# Minibinder mutations against an HTH cro/C1-type protein

A lone tryptophan, in a loop near the N-terminus, is the most distinctive residue of this site on an HTH cro/C1-type domain-containing protein from Alphaproteobacteria. Nearby helices present a mixture of arginines and nonpolar side chains.

Target sequence: MPRWKKPTREEISVLRTRLRERAASGELRFPDGVVEIRKSLGLTQEQFATLTGITKRQVAEIETGKANPTVETLQRIGSLFGFSVGFVPRGATESGGLKGPTPRM

Starting binder, 89 residues: DEEEEEEIYEEFLEDIILLIIRVEFLIKQLKKGGKKSKKKAKKQLKKEKKFLKKLLKAAQEHPKKPGSPNKYLIKFLKKLLKKIKKLLQ

Here is the predicted structure of the unmutated complex.
């Protein structure tokens, strides 16, 4: 039985680094990426909803694929973690250097 | 300067995530806890309020750029501060 446990600052930092790597490689895809962000940070659906400013129902519906979130909603979620919503070329994960080395700043 | 700004933002986000987790836990204790648990939760929530005010001040001092998290983060922190003040009154 899993027991909720407060994450340490270091644990959150490691998890955020892994999320950044997945986002940079184009592996963090929406809407499935919403659940990946939440679970990677050890947040419940309720905590994630509070953090992102959406409802718990919206979180659940996005994670089960029942919702089609707007770009604005995805941008609000992403911006909290320092991500932007954008297009990723097909095959970005297959050819890591295709776009060049410089991250978008 | 942009690399330094991004590093500061990342640390700040970690503090915000921890604040959210702690505050949500304390709110649950205020709603469901016994007398001792509620008293402890109020005491700790006053400490989190103080921390939240520091985070809000720091967020307001960040440069405001398109795509910057400080806009949405400031709005969120202000809403959370109001909620905490109401719970503590």
């Amino acid at each position: 039985m899993p027991r909720w446990k407060k994450p340490t600052r270091e644990e959150i930092s490691v998890l955020r680094t892994r999320l950044r790597e997945r986002a940079a490689s184009g592996e963090l895809r929406f809407p499935d990426g919403v659940v990946e962000i939440r679970k990677s940070l050890g947040l419940t659906q309720e905590q994630f909803a509070t953090l992102t400013g959406i409802t718990k129902r919206q979180v659940a519906e996005i994670e089960t694929g029942k919702a089609n979130p707007t770009v604005e909603t995805l941008q609000r979620i992403g911006s909290l973690f320092g991500f932007s919503v954008g297009f990723v070329p097909r095959g970005a994960t297959e050819s890591g250097g295709l776009k060049g080395p410089t991250p978008r700043m | 300067d942009e690399e330094e700004e991004e590093e500061i933002y990342e640390e700040f986000l970690e503090d915000i995530i921890l604040l959210i987790i702690r505050v949500e836990f304390l709110i649950k204790q205020l709603k469901k806890g016994g007398k001792k648990s509620k008293k402890k939760a109020k005491k700790q929530l006053k400490k989190e309020k103080k921390f939240l005010k520091k985070l809000l001040k720091a967020a307001q001092e960040h440069p405001k750029k398109p795509g910057s998290p400080n806009k949405y983060l400031i709005k969120f922190l202000k809403k959370l501060l109001k909620k905490i003040k109401k719970l503590l009154q």

All structures here are modeled, and every effect on binding is a prediction, not a measurement. Each trial mutates the best design so far and is compared with it. Residues belong to the binder unless labeled as the target's.

## Positions across the three helices

Trial 1 makes A58I in helix 2. The starting design has no reliable pose, so its residues have no assignable contacts. Predicted affinity is roughly maintained. I58 forms no lasting contact with the target, and the mutation is not kept.

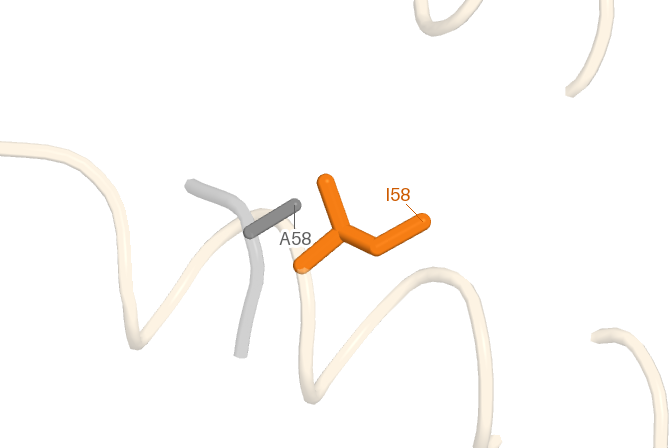
A58I, with no target residue near enough to draw; close-ups show old side chains in gray, new ones in orange and target residues in blue. Dashes in these pictures mark polar contacts in a single prediction; some don't hold up in repeat predictions, and the text doesn't count them.

Trial 2 combines L13F in helix 1 with L73A in helix 3, enlarging one nonpolar side chain and trimming another. The binder is expected to bind about as tightly. Its pose remains uncertain, and neither mutation is retained.

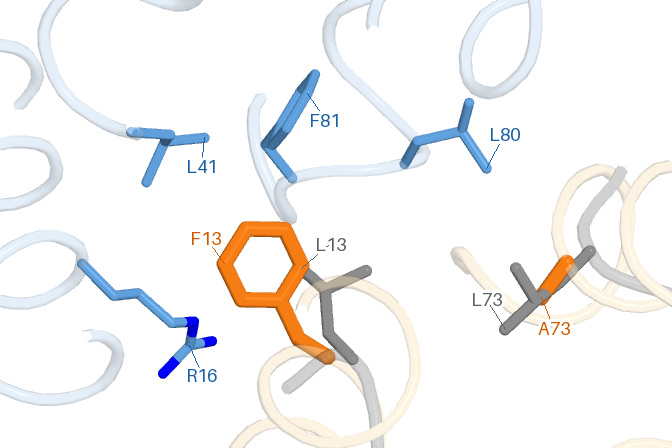
L13F and L73A with target R16, L41, L80 and F81.

Trial 3 reverses a charge early in helix 1 with E6K. The mutation is predicted to be neutral for binding and is set aside. With no dependable pose, this says little about which charge suits the position.

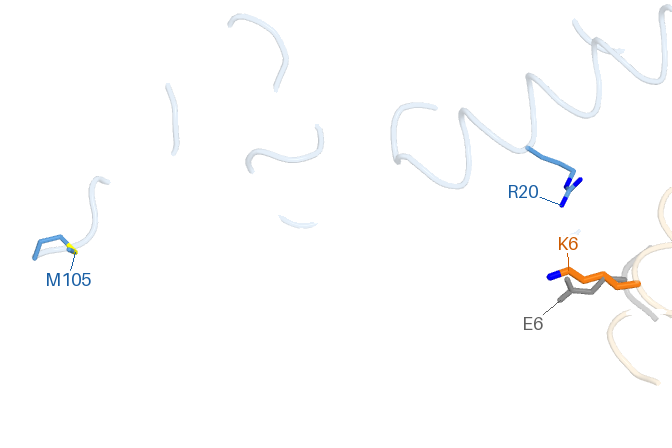
E6K with target R20 and M105.

Trial 4 introduces Y9M, E11Q, D15Y and K28Y, all in helix 1. Of this variant and the starting design, the better predicted binder is the starting design. Removing acids might be costly against an arginine-rich site, but no trustworthy contacts are available to explain the loss.

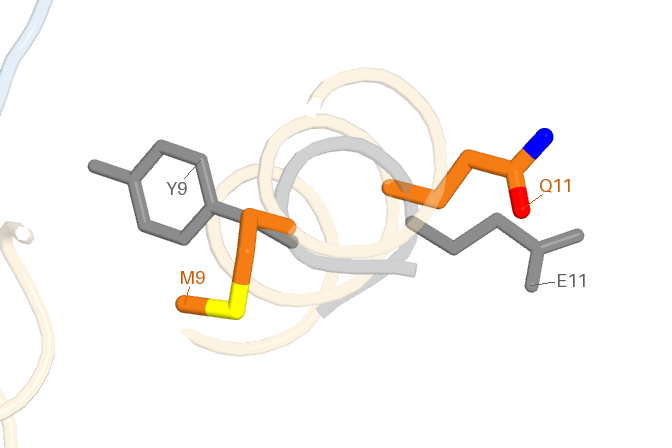
Y9M and E11Q, with the old binder overlaid on the new pose and no target residue in range.

## The N-terminal half of helix 1

Trial 5 pairs E2D, which shortens an acid, with E14H, which replaces one with an imidazole. Computed affinity stays about level. The binder still has no settled placement, and both mutations are dropped.

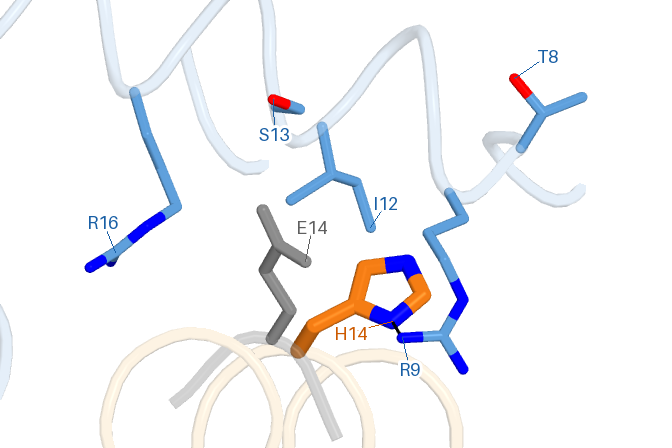
E14H with target R9, I12, S13 and R16.

Trial 6 makes E2H near the binder's N-terminus. The variant is expected to bind much as before. H2 has no persistent partner on the target and is not carried forward.

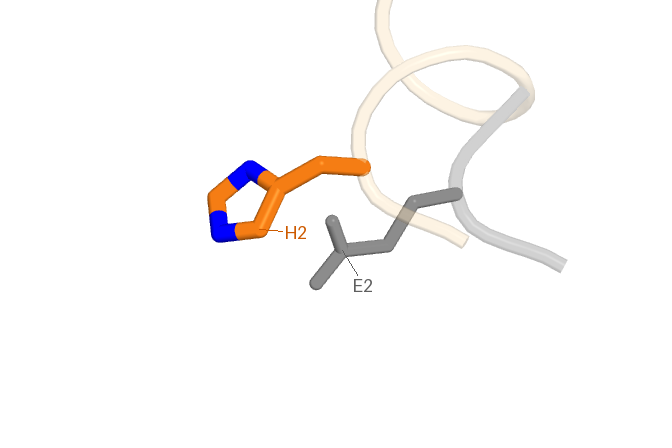
E2H, with the old binder overlaid on the new pose and no target residue nearby.

Trial 7 exchanges a nonpolar side chain for an acid with L13E. The mutation is predicted to be detrimental to binding and is discarded. The position may prefer to stay nonpolar, although neither pose is certain enough to show why.

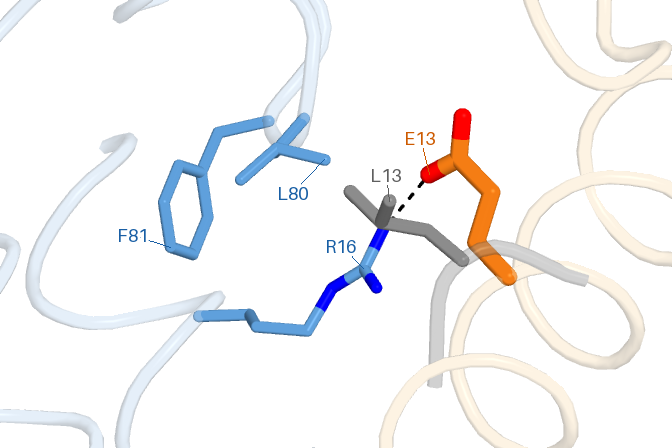
L13E with target R16, L80 and F81.

Trial 8 combines Y9D, E10R and L13M with Y72M in helix 3. Neither the variant nor the starting design is the clearly better predicted binder. M13 lies against target R16 and L80, and M72 against target T52, R76 and L80. R10 only grazes target R16, and D9 finds no regular partner. Like charges at R10 might offset the methionine packing, but the effects cannot be separated. The starting design stays.

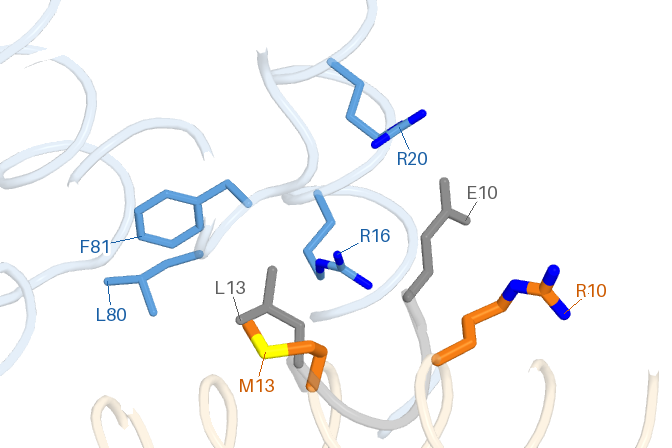
E10R and L13M with target R16, R20, L80 and F81.

Trial 9 makes two conservative mutations, E14D and the loop substitution K64R, again in the unplaced starting design. Predicted affinity increases greatly, and the variant becomes the best design so far. A pose now emerges in which D14 rests against target I12, S13 and R16 and forms a salt bridge with that arginine. R64 makes no stable target contact. The shorter acid plausibly holds its charge where R16 can meet it, though neither mutation is tested alone.

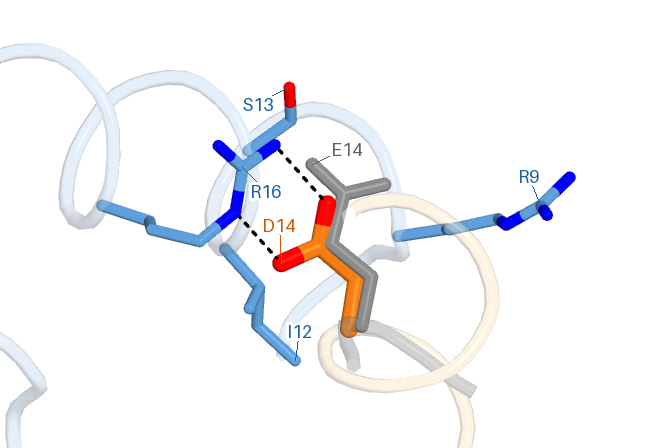
E14D with target R9, I12, S13 and R16.

Trial 10 introduces Y9F, E11G, D14N and D15T. Y9 packs against target L80 and hydrogen-bonds to its backbone, E11 and D15 form salt bridges with target R9, and D14 pairs with target R16. The binder is expected to bind far less tightly, and the set is rejected. The pose becomes uncertain again. Losing the carboxylates and the tyrosine hydroxyl probably removes important anchors, and glycine may also loosen the helix.

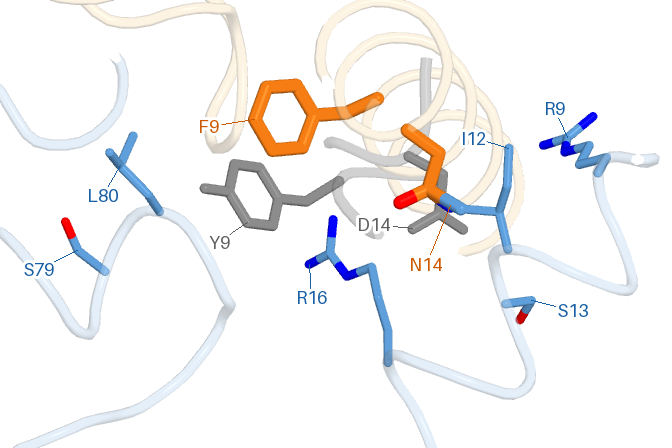
D14N and Y9F with target R9, I12, S13, R16, S79 and L80.

## The binding face and its surroundings

Trial 11 combines E24S, F25H, L26Y and Y72H. E24 contacts target Q47 and hydrogen-bonds to target T50, but sits near the like charge of target E46. F25 and L26 have no consistent contacts. Y72 packs on target L80 and hydrogen-bonds to the target backbone at L51 and G53.

The set is predicted to benefit binding, and all its mutations are carried forward. S24 hydrogen-bonds to target Q47, H25 lies against target W4, Y26 brushes target K6, and H72 keeps the backbone bond to target L51. Elsewhere, L13, I17 and L18 gain packing on target R16, L41 and T8, respectively. Relief of acid repulsion and the new tryptophan contact are both plausible contributors.

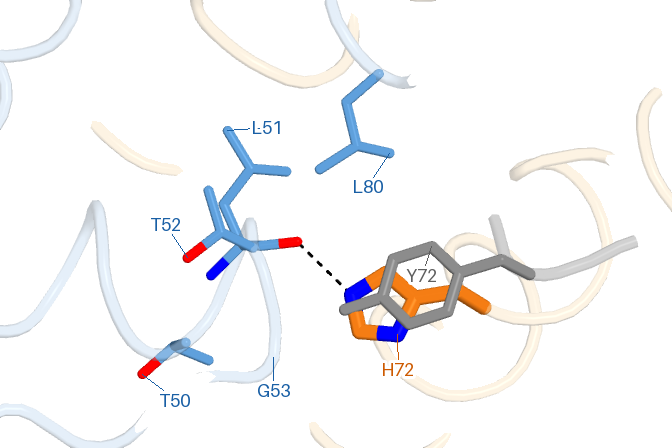
Y72H with target T50, L51, T52, G53 and L80.

Trial 12 makes E10N, L13Y, I17F and P69Y. E10 forms salt bridges with target R16 and R20. L13 packs on target R16 and F81, I17 on target I12 and L41, and P69 on target L80. The better predicted binder is the best design so far, which is retained.

In the variant, Y13 meets target L80, F17 reaches target R16, L41, L80 and F81, and Y69 lies along target Q75, R76 and S79. N10 has only a backbone hydrogen bond with target R16. The salt bridge from E6 to target R20 and the bond from Y9 to target L80 also disappear. The larger rings may displace helix 1, and their packing apparently cannot repay the lost polar contacts.

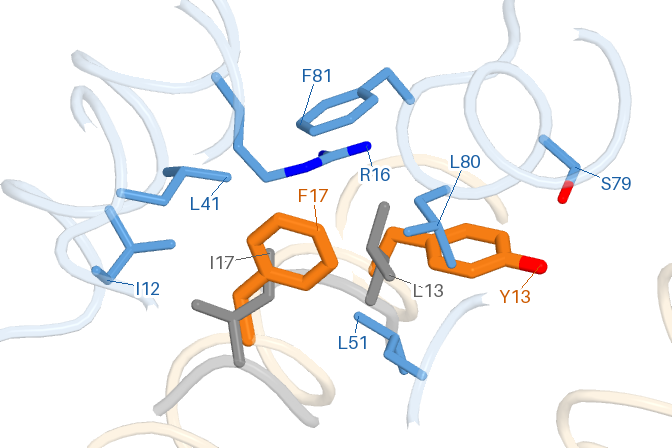
I17F and L13Y with target I12, R16, L41, L51, L80 and F81.

Trial 13 makes K40E at a helix 2 position that does not engage the target. Modeled affinity is essentially maintained. E40 is likewise unengaged, which probably explains the indifference to charge, although L18 picks up target I12. The mutation is not kept.

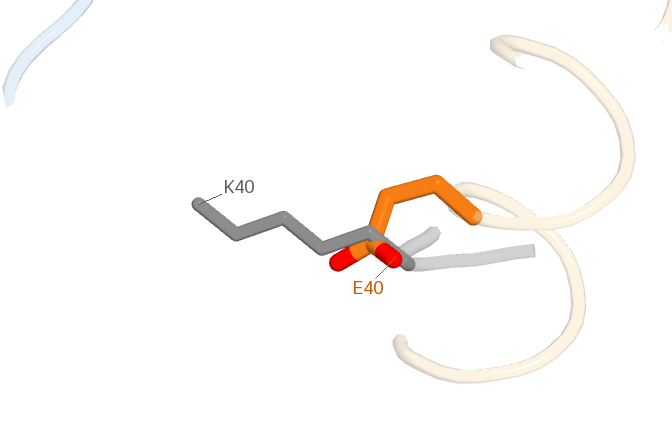
K40E, with no target residue close enough to draw.

Trial 14 introduces E6G, D14Q, H25Y and H72T. E6 and D14 form salt bridges with target R20 and R16, respectively, H25 touches target W4, and H72 bonds to the backbone of target L51. Binding is expected to be much weaker, and the set is discarded. Y25 still meets target W4, and Q14 still packs on target I12 and S13, but both salt bridges vanish and G6 and T72 make no lasting contact. Y9 also loses its bond to target L80. As in trial 10, the loss of polar anchors is the likely cause, with no single mutation isolated.

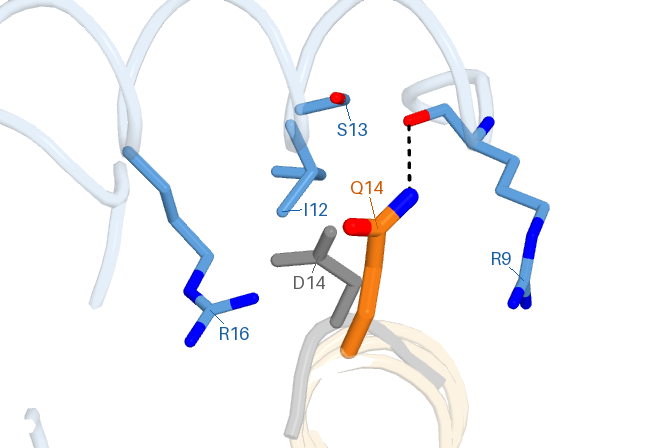
D14Q with target R9, I12, S13 and R16.

Trial 15 makes Y26Q, replacing a ring that only skims target K6. The mutation is predicted to be about neutral for binding, so Y26 stays. Q26 has no enduring target contact, and packing shifts a little elsewhere. The tyrosine therefore seems unlikely to account for the gain in trial 11.

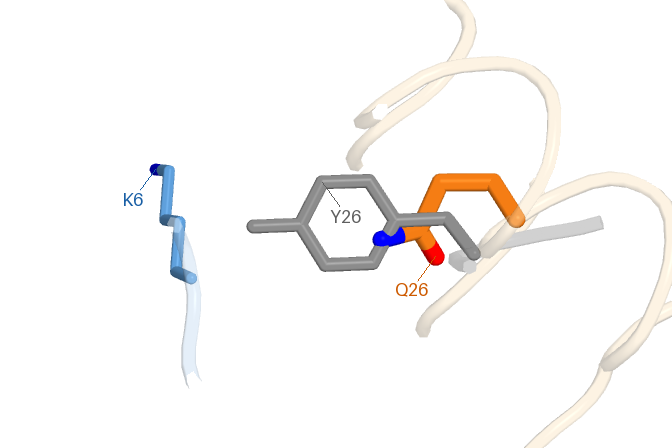
Y26Q with target K6.

Trial 16 makes F76V in helix 3, where the phenylalanine packs on target T50 and L51. The variant is by far the better predicted binder and is adopted. V76 touches only target T50. I17 moves from target L41 to L51, L18 gains target I12, and H72 adds a hydrogen bond to the backbone of target T52, while L13 leaves target R16. The smaller side chain probably makes room for helices 1 and 3 to seat more closely.

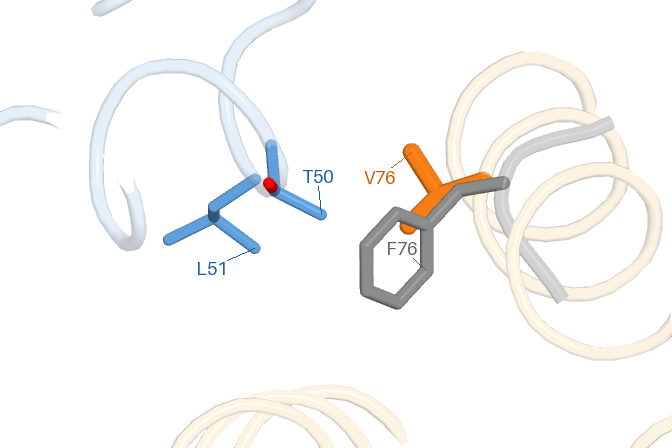
F76V with target T50 and L51.

## What the target wants from a binder

The best design overall carries E14D, E24S, F25H, L26Y, K64R, Y72H and F76V. It is predicted to bind far better than the starting design, with a confidently modeled interface.

Final sequence: DEEEEEEIYEEFLDDIILLIIRVSHYIKQLKKGGKKSKKKAKKQLKKEKKFLKKLLKAAQEHPRKPGSPNKHLIKVLKKLLKKIKKLLQ

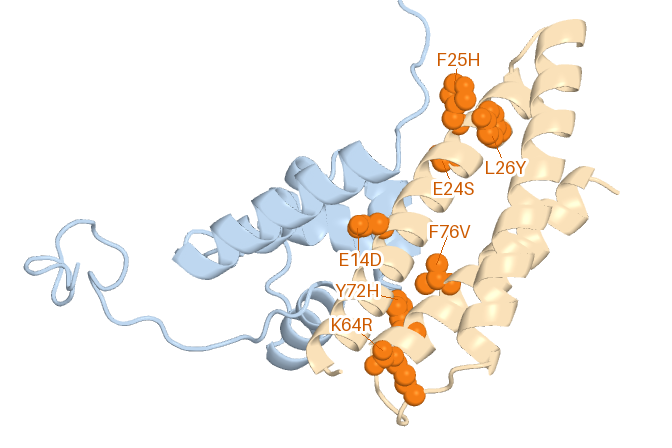
The whole final complex, with the target in pale blue, the binder in pale orange and side chains that differ from the start as orange spheres.

The predictions favor acids along helix 1 facing the target's arginines: E6 for R20, E10 and the short D14 for R16, and D15 for R9. Beside them, aliphatic L13, I17, L18, I20 and I21 cover a surface that includes target P7, I12, L43, L51 and F81. Farther along, the favored design has a small neutral S24 at target Q47 and rings at 25 and 26 against target W4, although the ring at 26 appears dispensable.

Y9 and H72 supply hydrogen bonds to the target backbone and join P69 and L73 around target L80. A compact nonpolar residue at 76, beside target T50, has the clearest support from a single mutation.

The predictions argue against a bulky ring at 76 and an acid at 13. Less certainly, because these mutations come in groups, they disfavor neutralizing the arginine-facing acids, placing an acid near target E46, and crowding 13, 17 and 69 with aromatics together.